# Fitting an antibody to a charged face of homoserine dehydrogenase

This site on homoserine dehydrogenase from Pseudomonadota poses a problem of mixed charge. Arginines and carboxylates sit side by side on its helices and loops, so an antibody Fv must pair with some without crowding others, and must compensate for the water it displaces. All structures and outcomes here come from computed predictions of the interface, not from measured affinities.

Target sequence: MTVVKSVSIADIAIVGLGDVGTRFLEEMLRLKDRGIRIVSVAETEDTPGRRLAAEQGIPLKTLDEIVAKGHTVDVIFDLTGSLSLRRMLREKMIETGNRHTIIAPETMARLLWAVVTDEVLDDAGHVRGY

Starting Fv: VH: QVQLVQSGAEVKKPGASVKVSCKASGYTFTDFAINWVRQATGQGLEWMGWINPKNGKTGYAQKFQGRVTMTRNTSISTAYMELSSLRSEDTAVYYCARSLFPTRPDAFAYWGQGTTVTVSS VL: QSVLTQPPSVSAAPGQKVTISCSGSSSELVRAWISWYQQLPGTAPKLLIYDNNQRASGIPDRFSGSKSGTSATLGITGLQTGDEADYYCGTYLPRGKKENVFGGGTKLTVL

Computed backbone of the complex, before any changes:
């Protein structure tokens, strides 16, 4: 029996686990065998995605905690739709000197979705309501 | 403990309608779609459709479009499937099922016990 | 005529290995995520495998799944008499009709 070690190709954090973020989390969990690791999530409300992250053992963290660990987080997916939160994340990146982490907007999540699924991210009647 | 409990067996005549209930417990009902799957005696599984309990939105298999109606009552965590214009070919066990994950349309991890519907003259 | 084709039956002796195939001709199946279900006589189906190769909670590791192209396989090792059941593959096809489909089922006999 040979044990195959997975090498992480991207350590990601997901900020916002509303309808879009919850769906994105579910799709990213399908990709754990492909080297994508979800190292933390941030969500202030009790959403299905927040509960799912807890069930999967994914740490819930504040924005400061996520940004401060820059060398351990490759991509932050900002799925909140909040312009003010996006500005806040950028400011925190500057304040902490974090030059490693990439902040990816919802558009990048939708593009990745189209690549990894055989469906358009539209209102297909799923529980998320898209 | 996630549990789906369905209404009891039904005997119907051709042309009638049947409405099967599925009461959910052990989770937040509005977070997961309820799917309906039927199985005629000695036959395979046949997906009929889903309902999103949060907003009542549905999607039906093309085969049943026009004859099936899926509804829910969120105050009692219950989904319903109604099949009209029954024929003898509709004799089957009808199951409700829930996905393993909140928003995914597949991977049915939880099933009701099944409701036998018999259509005979 | 099912979108997903399974052999109608397979058999093997206790302790042996068996595989059950699930395939189709639709190009949509190349990127599909396959689930496998066990149905013991007189009971509701039980999820064994999801996302091609992930075991559902409580499923022993002698059950495994794999997929290549439009063909998926359920593997069962160390067969037990309690494994005698019907086995179904299933998937959601998000294009076209946007429906869940099941294979026709495979009856496993443990001799």
């Amino acid at each position: 029996m040979t044990v195959v070690k997975s090498v992480s190709i991207a350590d990601i954090a997901i900020v916002g686990l509303g309808d879009v973020g919850t769906r994105f989390l579910e799709e990213m969990l399908r990709l754990k065998d492909r080297g994508i690791r979800i190292v933390s999530v941030a969500e202030t409300e009790d959403t299905p995605g927040r509960r799912l992250a807890a069930e999967q053992g994914i740490p819930l963290k504040t924005l400061d905690e996520i940004v401060a660990k820059g060398h351990t987080v490759d991509v932050i997916f900002d799925l909140t739709g909040s312009l003010s939160l996006r500005r806040m994340l950028r400011e925190k990146m500057i304040e902490t000197g974090n030059r490693h982490t990439i902040i990816a907007p919802e558009t990048m999540a939708r593009l990745l979705w189209a690549v990894v699924t055989d469906e358009v991210l539209d209102d297909a009647g799923h529980v998320r309501g898209y | 403990q996630v549990q789906l409990v369905q209404s009891g067996a039904e005997v119907k005549k051709p042309g009638a309608s049947v409405k099967v209930s599925c009461k959910a417990s052990g989770y937040t009902f509005t977070d997961f779609a309820i799917n309906w799957v039927r199985q005629a005696t000695g036959q395979g599984l046949e997906w009929m459709g889903w309902i999103n309990p949060k907003n009542g939105k549905t999607g039906y298999a093309q085969k049943f479009q026009g004859r099936v109606t899926m509804t829910r009552n969120t105050s009692i965590s219950t989904a319903y499937m109604e099949l009209s214009s029954l024929r003898s070919e509709d004799t089957a066990v009808y199951y409700c099922a829930r996905s393993l994950f909140p928003t995914r349309p597949d991977a049915f991890a939880y099933w009701g016990q099944g409701t036998t519907v018999t259509v005979s003259s | 005529q099912s979108v997903l084709t399974q052999p109608p039956s397979v058999s093997a002796a206790p302790g042996q290995k068996v595989t059950i195939s699930c395939s189709g001709s639709s190009s949509e199946l190349v990127r599909a995520w396959i689930s496998w279900y066990q149905q013991l006589p007189g009971t509701a189906p039980k999820l064994l495998i999801y996302d091609n190769n992930q075991r559902a909670s409580g499923i022993p590791d002698r059950f495994s799944g794999s997929k290549s192209g439009t063909s998926a396989t359920l593997g069962i090792t160390g067969l037990q008499t309690g494994d005698e059941a019907d086995y179904y593959c299933g998937t959601y096809l998000p294009r076209g009709k946007k429906e869940n489909v099941f294979g026709g089922g495979t009856k496993l006999t443990v001799l």

Numbering is sequential along each chain. Antibody residues are labelled heavy-chain or light-chain, and their contact partners belong to the target. Each variant is compared with the parent sequence, the best design up to that point.

## Heavy-chain P105Q and light-chain R31T

Heavy-chain P105 has no stable target contact, while light-chain R31 hydrogen-bonds to the V115 backbone. Relative to the parent sequence, the pair weakens the predicted association. No reliable pose emerges; losing that bond or proline's restraint on CDR-H3 could be responsible.

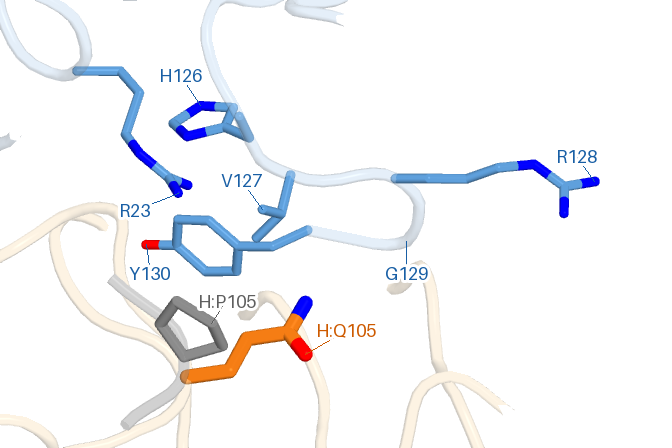
Heavy-chain P105Q near target R23 and Y130, with the old side chain gray, the new one orange and target residues blue. Only one of the repeated predictions is pictured each time, with dashes for its possible hydrogen bonds; some don't hold up in repeat predictions, and the text doesn't count them.

## Heavy-chain N55M/F101N

Heavy-chain N55 makes no lasting contact, whereas heavy-chain F101, in CDR-H3, rests against E26 and L52. In the model, N55M/F101N appears to compromise binding severely. The pose is uncertain, but a small, polar asparagine probably cannot replace the ring's packing.

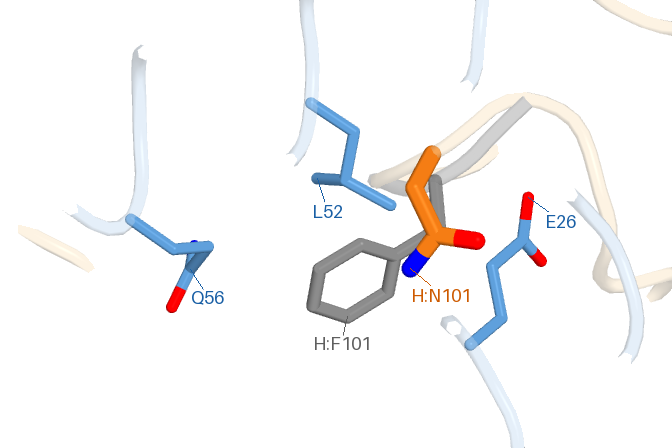
Heavy-chain F101N, overlaid on the parent pose, with target E26, L52 and Q56.

## Heavy-chain K57N and light-chain W33R

Heavy-chain K57 has no steady partner, and light-chain W33, in CDR-L1, lies against R30. Taken together, the mutations are predicted to disfavor binding. The geometry is unresolved, though an arginine beside target R30 would plausibly be repelled.

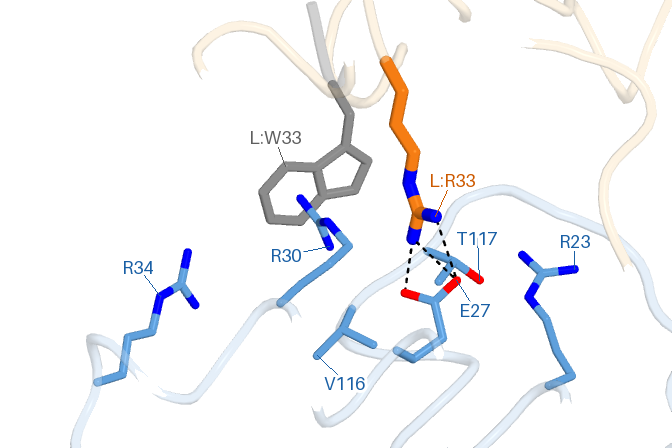
Light-chain W33R with target E27, R30 and R34.

## Light-chain W33R/N53D

The same replacement beside target R30 now accompanies a change at light-chain N53, which grazes D33. With both in place, the binder is expected to underperform the parent sequence. There is no dependable pose, but each mutation could bring like charges together.

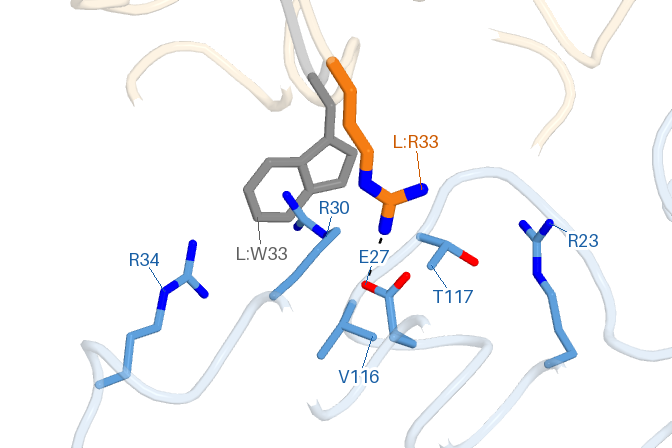
Light-chain W33R near target R23, R30 and R34.

## Heavy-chain N52G and light-chain W33E

Heavy-chain N52 hydrogen-bonds to the V127 backbone, and light-chain W33 covers R30. Replacing them weakens the computed association and leaves the pose undefined. Glutamate could pair with R30, so the result hints that aromatic surface matters more than charge, although the glycine may share the blame.

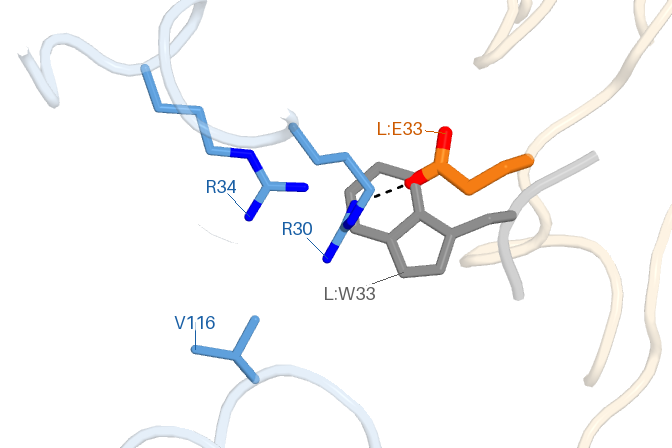
Light-chain W33E with target R30, R34 and V116.

## Heavy-chain W50Q and light-chain E28H

Heavy-chain W50 only brushes H126, and light-chain E28 has no consistent contact. In the prediction, the pair appears neutral, so the parent sequence stays. The pose shifts, with heavy-chain Q50 meeting Y130 and light-chain W33 reaching R34, while light-chain H28 remains unengaged. Neither original side chain seems essential in this background.

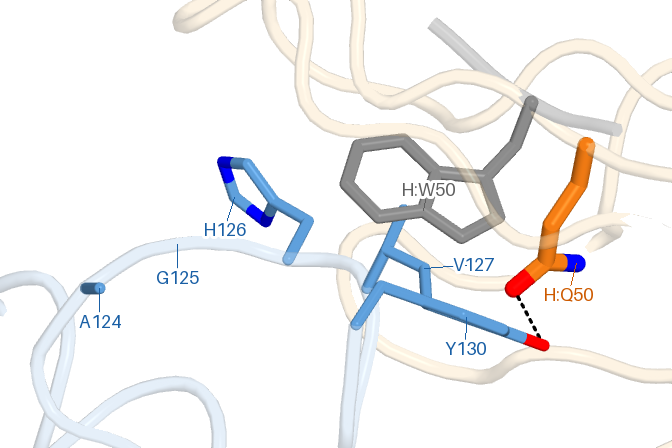
Heavy-chain W50Q with target H126, V127 and Y130.

## Heavy-chain A33F and light-chain W33L

Heavy-chain A33 lacks a steady contact, and light-chain W33 leans on R30. Together, these mutations are predicted to disfavor binding strongly, and no trustworthy pose results. Leucine cannot offer arginine a cation–π interaction, and the added phenylalanine may crowd its surroundings.

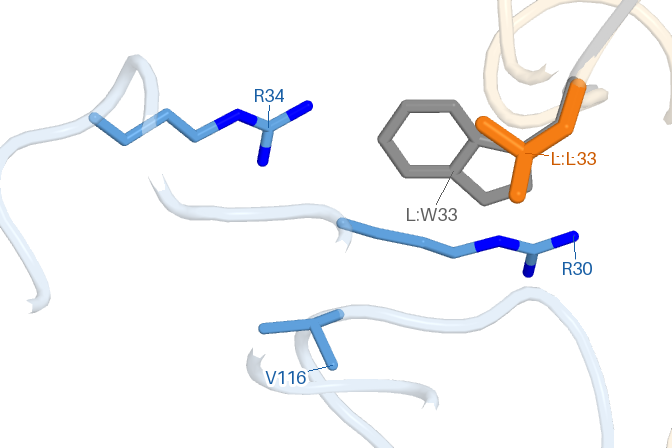
Light-chain W33L, overlaid on the parent pose, with target R30, R34 and V116.

## Heavy-chain F32R/N52K

Heavy-chain F32, in CDR-H1, has no stable partner; heavy-chain N52, in CDR-H2, bonds to the V127 backbone. With F32R/N52K in place, the binder is predicted to outbind the parent sequence, and both mutations carry forward.

Heavy-chain R32 forms a salt bridge with E55, while heavy-chain K52 lies against Y130 and hydrogen-bonds to its backbone. Heavy-chain T28 and P102 gain packing against R51 and T22, respectively, though heavy-chain R104 loses its backbone bond to E26 and light-chain R95 its packing against D118. The long cationic side chains probably reach partners their predecessors could not, but their contributions cannot be separated.

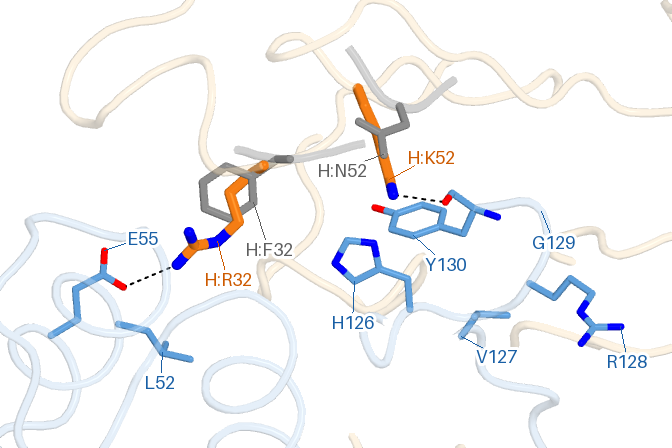
Heavy-chain F32R/N52K with target E55, V127 and Y130.

## Heavy-chain K57F/T103R

In the new parent sequence, heavy-chain K57 touches Y130. Heavy-chain T103 nestles among R23, E26 and H126, bonding to E26 through both backbone and hydroxyl. K57F/T103R greatly weakens the modelled association. No clear pose emerges, but arginine is probably too large for the threonine's niche.

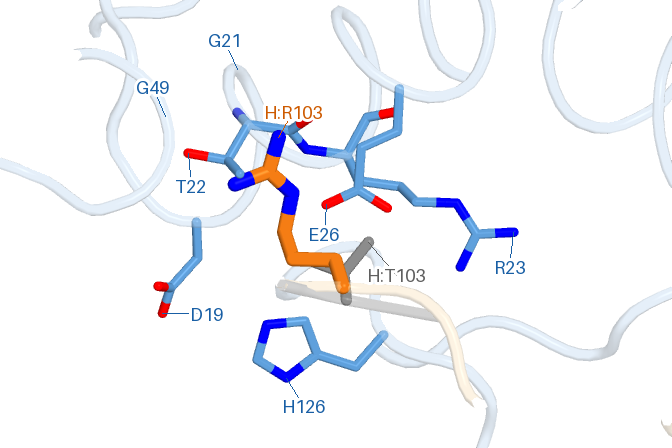
Heavy-chain T103R, overlaid on the parent pose, with target R23, E26 and H126.

## Heavy-chain T28D/R104G

Heavy-chain T28 contacts R51, and heavy-chain R104 lies along E26 and R30, despite sharing the latter's charge. By calculation, T28D/R104G appears to compromise binding badly. The complex is poorly defined; glycine may both remove packing and loosen CDR-H3.

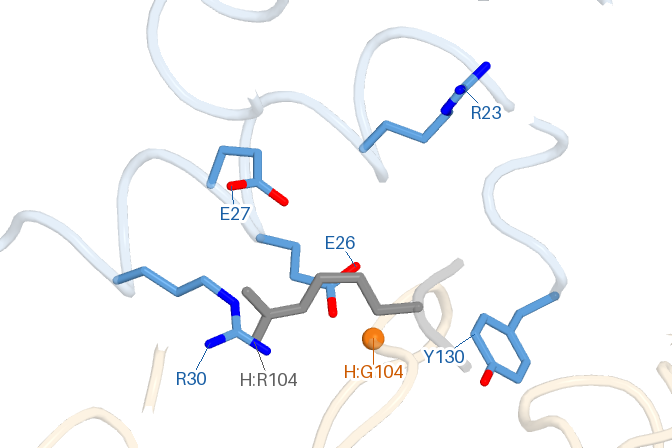
Heavy-chain R104G with target E26, R30 and Y130.

## Heavy-chain K52D and light-chain W33R

Heavy-chain K52 holds Y130, and light-chain W33 sits against R30. Taken as a pair, the mutations disfavor predicted binding. Heavy-chain D52 forms a salt bridge with R128, and light-chain R33 forms one with E27 but comes close to R23 and R30. Target R30 loses its bridge to light-chain D51 and its packing with heavy-chain R104, which probably outweighs the new ion pairs.

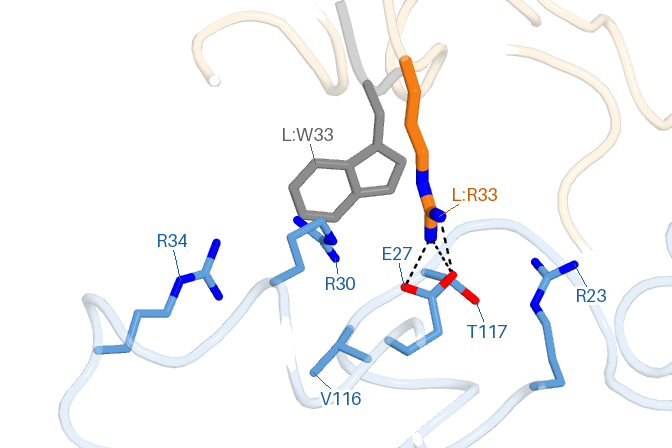
Light-chain W33R with target R23, E27 and R30.

## Heavy-chain P102A and light-chain W33R

Heavy-chain P102 fits against T22 and P48, and light-chain W33 against R30. With both replaced, the binder is expected to fall far short of the parent sequence. No pose is convincing, but the drop exceeds those of the earlier W33R variants, suggesting that the proline's shape or rigidity matters.

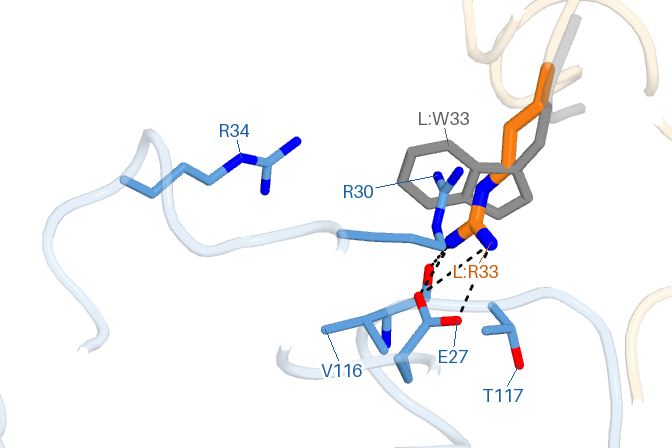
Light-chain W33R beside target E27, R30 and V116.

## Heavy-chain T28E and light-chain D51Q

Heavy-chain T28 touches R51, and light-chain D51, in CDR-L2, forms a salt bridge with R30. Relative to the parent sequence, the pair sharply weakens the predicted association. Both new side chains still touch those partners, but the bridge is gone, and heavy-chain R104 leaves R30 to pair with E119 near R23. The aspartate may be what lets two arginines pack together, though its effect is not isolated.

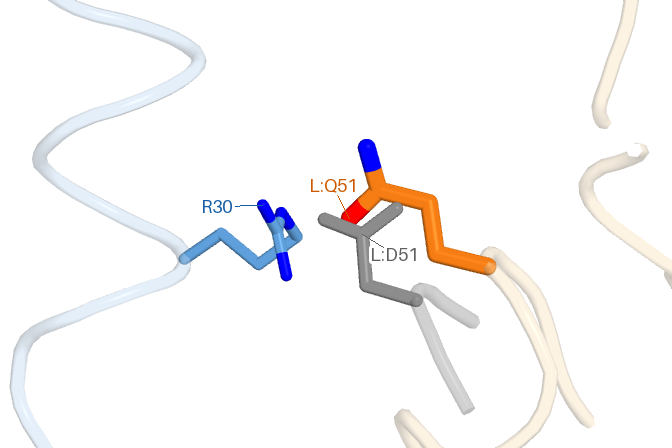
Light-chain D51Q with target R30.

## Light-chain R31F/P94S

Light-chain R31 now bonds to the V115 and V116 backbones and pairs with D118; light-chain P94 rests on E119. In the model, R31F/P94S appears to compromise binding. The phenylalanine keeps only packing against D118, while the serine hydrogen-bonds to E119. Other hydrogen bonds form elsewhere, but heavy-chain W50 and R104 lose packing against G129 and R30, respectively. The gains seemingly cannot replace these contacts and the arginine's polar grip.

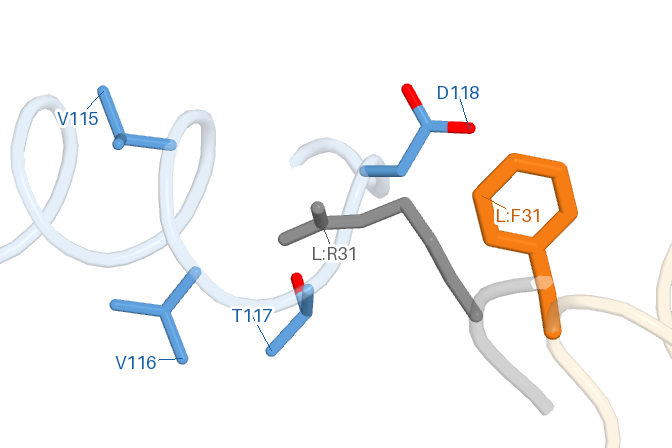
Light-chain R31F with target V115, V116 and D118.

## Heavy-chain D31Q/T103W

Heavy-chain D31 touches P48 and forms a salt bridge with R51, while heavy-chain T103 bonds to E26. Together, the mutations are computed to disfavor binding heavily. Placement is unreliable, but a lost ion pair and a bulky ring replacing the hydroxyl are both plausible causes.

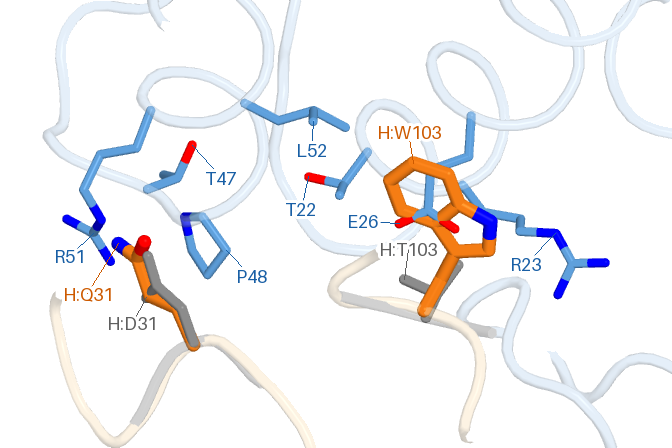
Heavy-chain D31Q/T103W, overlaid on the parent pose, with target E26, P48 and R51.

## Heavy-chain T28I/S99T

Heavy-chain T28 lies against R51, and heavy-chain S99 skims Y130. With T28I/S99T in place, the binder is expected to outbind the parent sequence, and it becomes the new parent.

Both positions keep the same contacts, so these do not explain the gain. Elsewhere, heavy-chain P102 reaches L52, heavy-chain R104 regains its backbone bond to E26, and light-chain R31 bonds to the A114 backbone. Heavy-chain A33 releases Y130, and light-chain Y92 releases V127. The slightly larger side chains may help the loops settle.

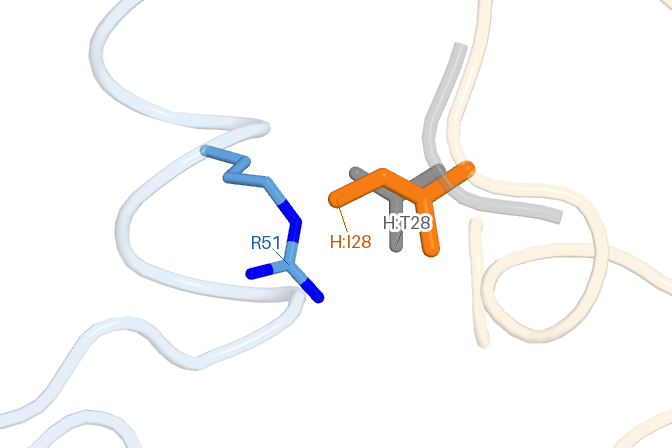
Heavy-chain T28I with target R51.

## Heavy-chain R104G and light-chain R95N

Heavy-chain R104 lies along E26 and R30, its backbone bonding to E26 and Y130; light-chain R95 bonds to the D118 backbone. The pair greatly weakens the predicted association and gives no credible pose. Both R104G variants fare very poorly, which implicates the glycine, although neither tests it alone.

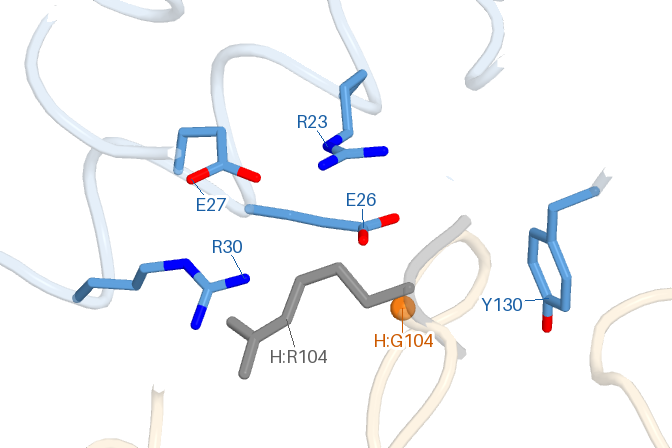
Heavy-chain R104G, overlaid on the parent pose, with target E26, R30 and Y130.

## Heavy-chain T28I/F32R/N52K/S99T

The best design overall carries these four mutations and the original light chain. Its predicted binding is far better than that of the starting Fv, with moderate confidence in the modelled interface.

Final Fv: VH: QVQLVQSGAEVKKPGASVKVSCKASGYIFTDRAINWVRQATGQGLEWMGWIKPKNGKTGYAQKFQGRVTMTRNTSISTAYMELSSLRSEDTAVYYCARTLFPTRPDAFAYWGQGTTVTVSS VL: QSVLTQPPSVSAAPGQKVTISCSGSSSELVRAWISWYQQLPGTAPKLLIYDNNQRASGIPDRFSGSKSGTSATLGITGLQTGDEADYYCGTYLPRGKKENVFGGGTKLTVL

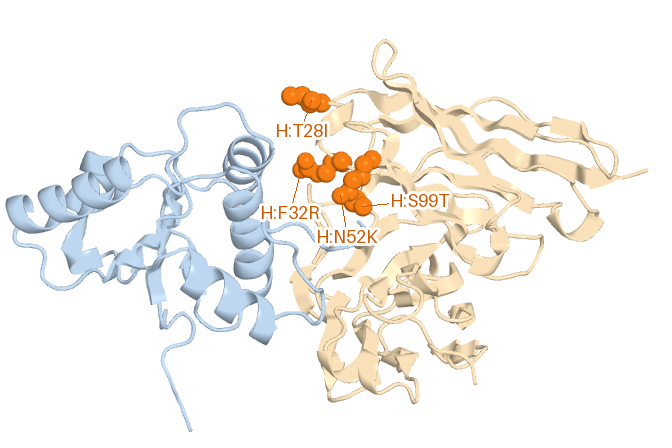
The final complex, with the target pale blue, the binder pale orange and side chains that differ from the start as orange spheres.

## What this target wants from a binder

Because mutations come in pairs, preferences at single positions remain inferences. At the centre, the predictions favor a heavy-chain CDR-H3 fitted around target E26: aromatic F101, rigid P102, small hydrogen-bonding T103 and long R104. Target R30 appears best served by an aromatic face and a carboxylate, supplied by light-chain W33 and D51.

Around that core, they favor matched charges: heavy-chain D31 with R51, heavy-chain R32 with E55, and light-chain R31 with D118 and nearby backbone. They also favor heavy-chain K52 reaching Y130, and heavy-chain I28, against R51, in combination with heavy-chain T99.

The predictions argue against bulk at heavy-chain 103, trimming heavy-chain 101, 102 or 104, removing the ring at light-chain 33, and neutralizing the salt-bridging residues. A new ion pair seems a poor trade if it disturbs the arrangement around target R30.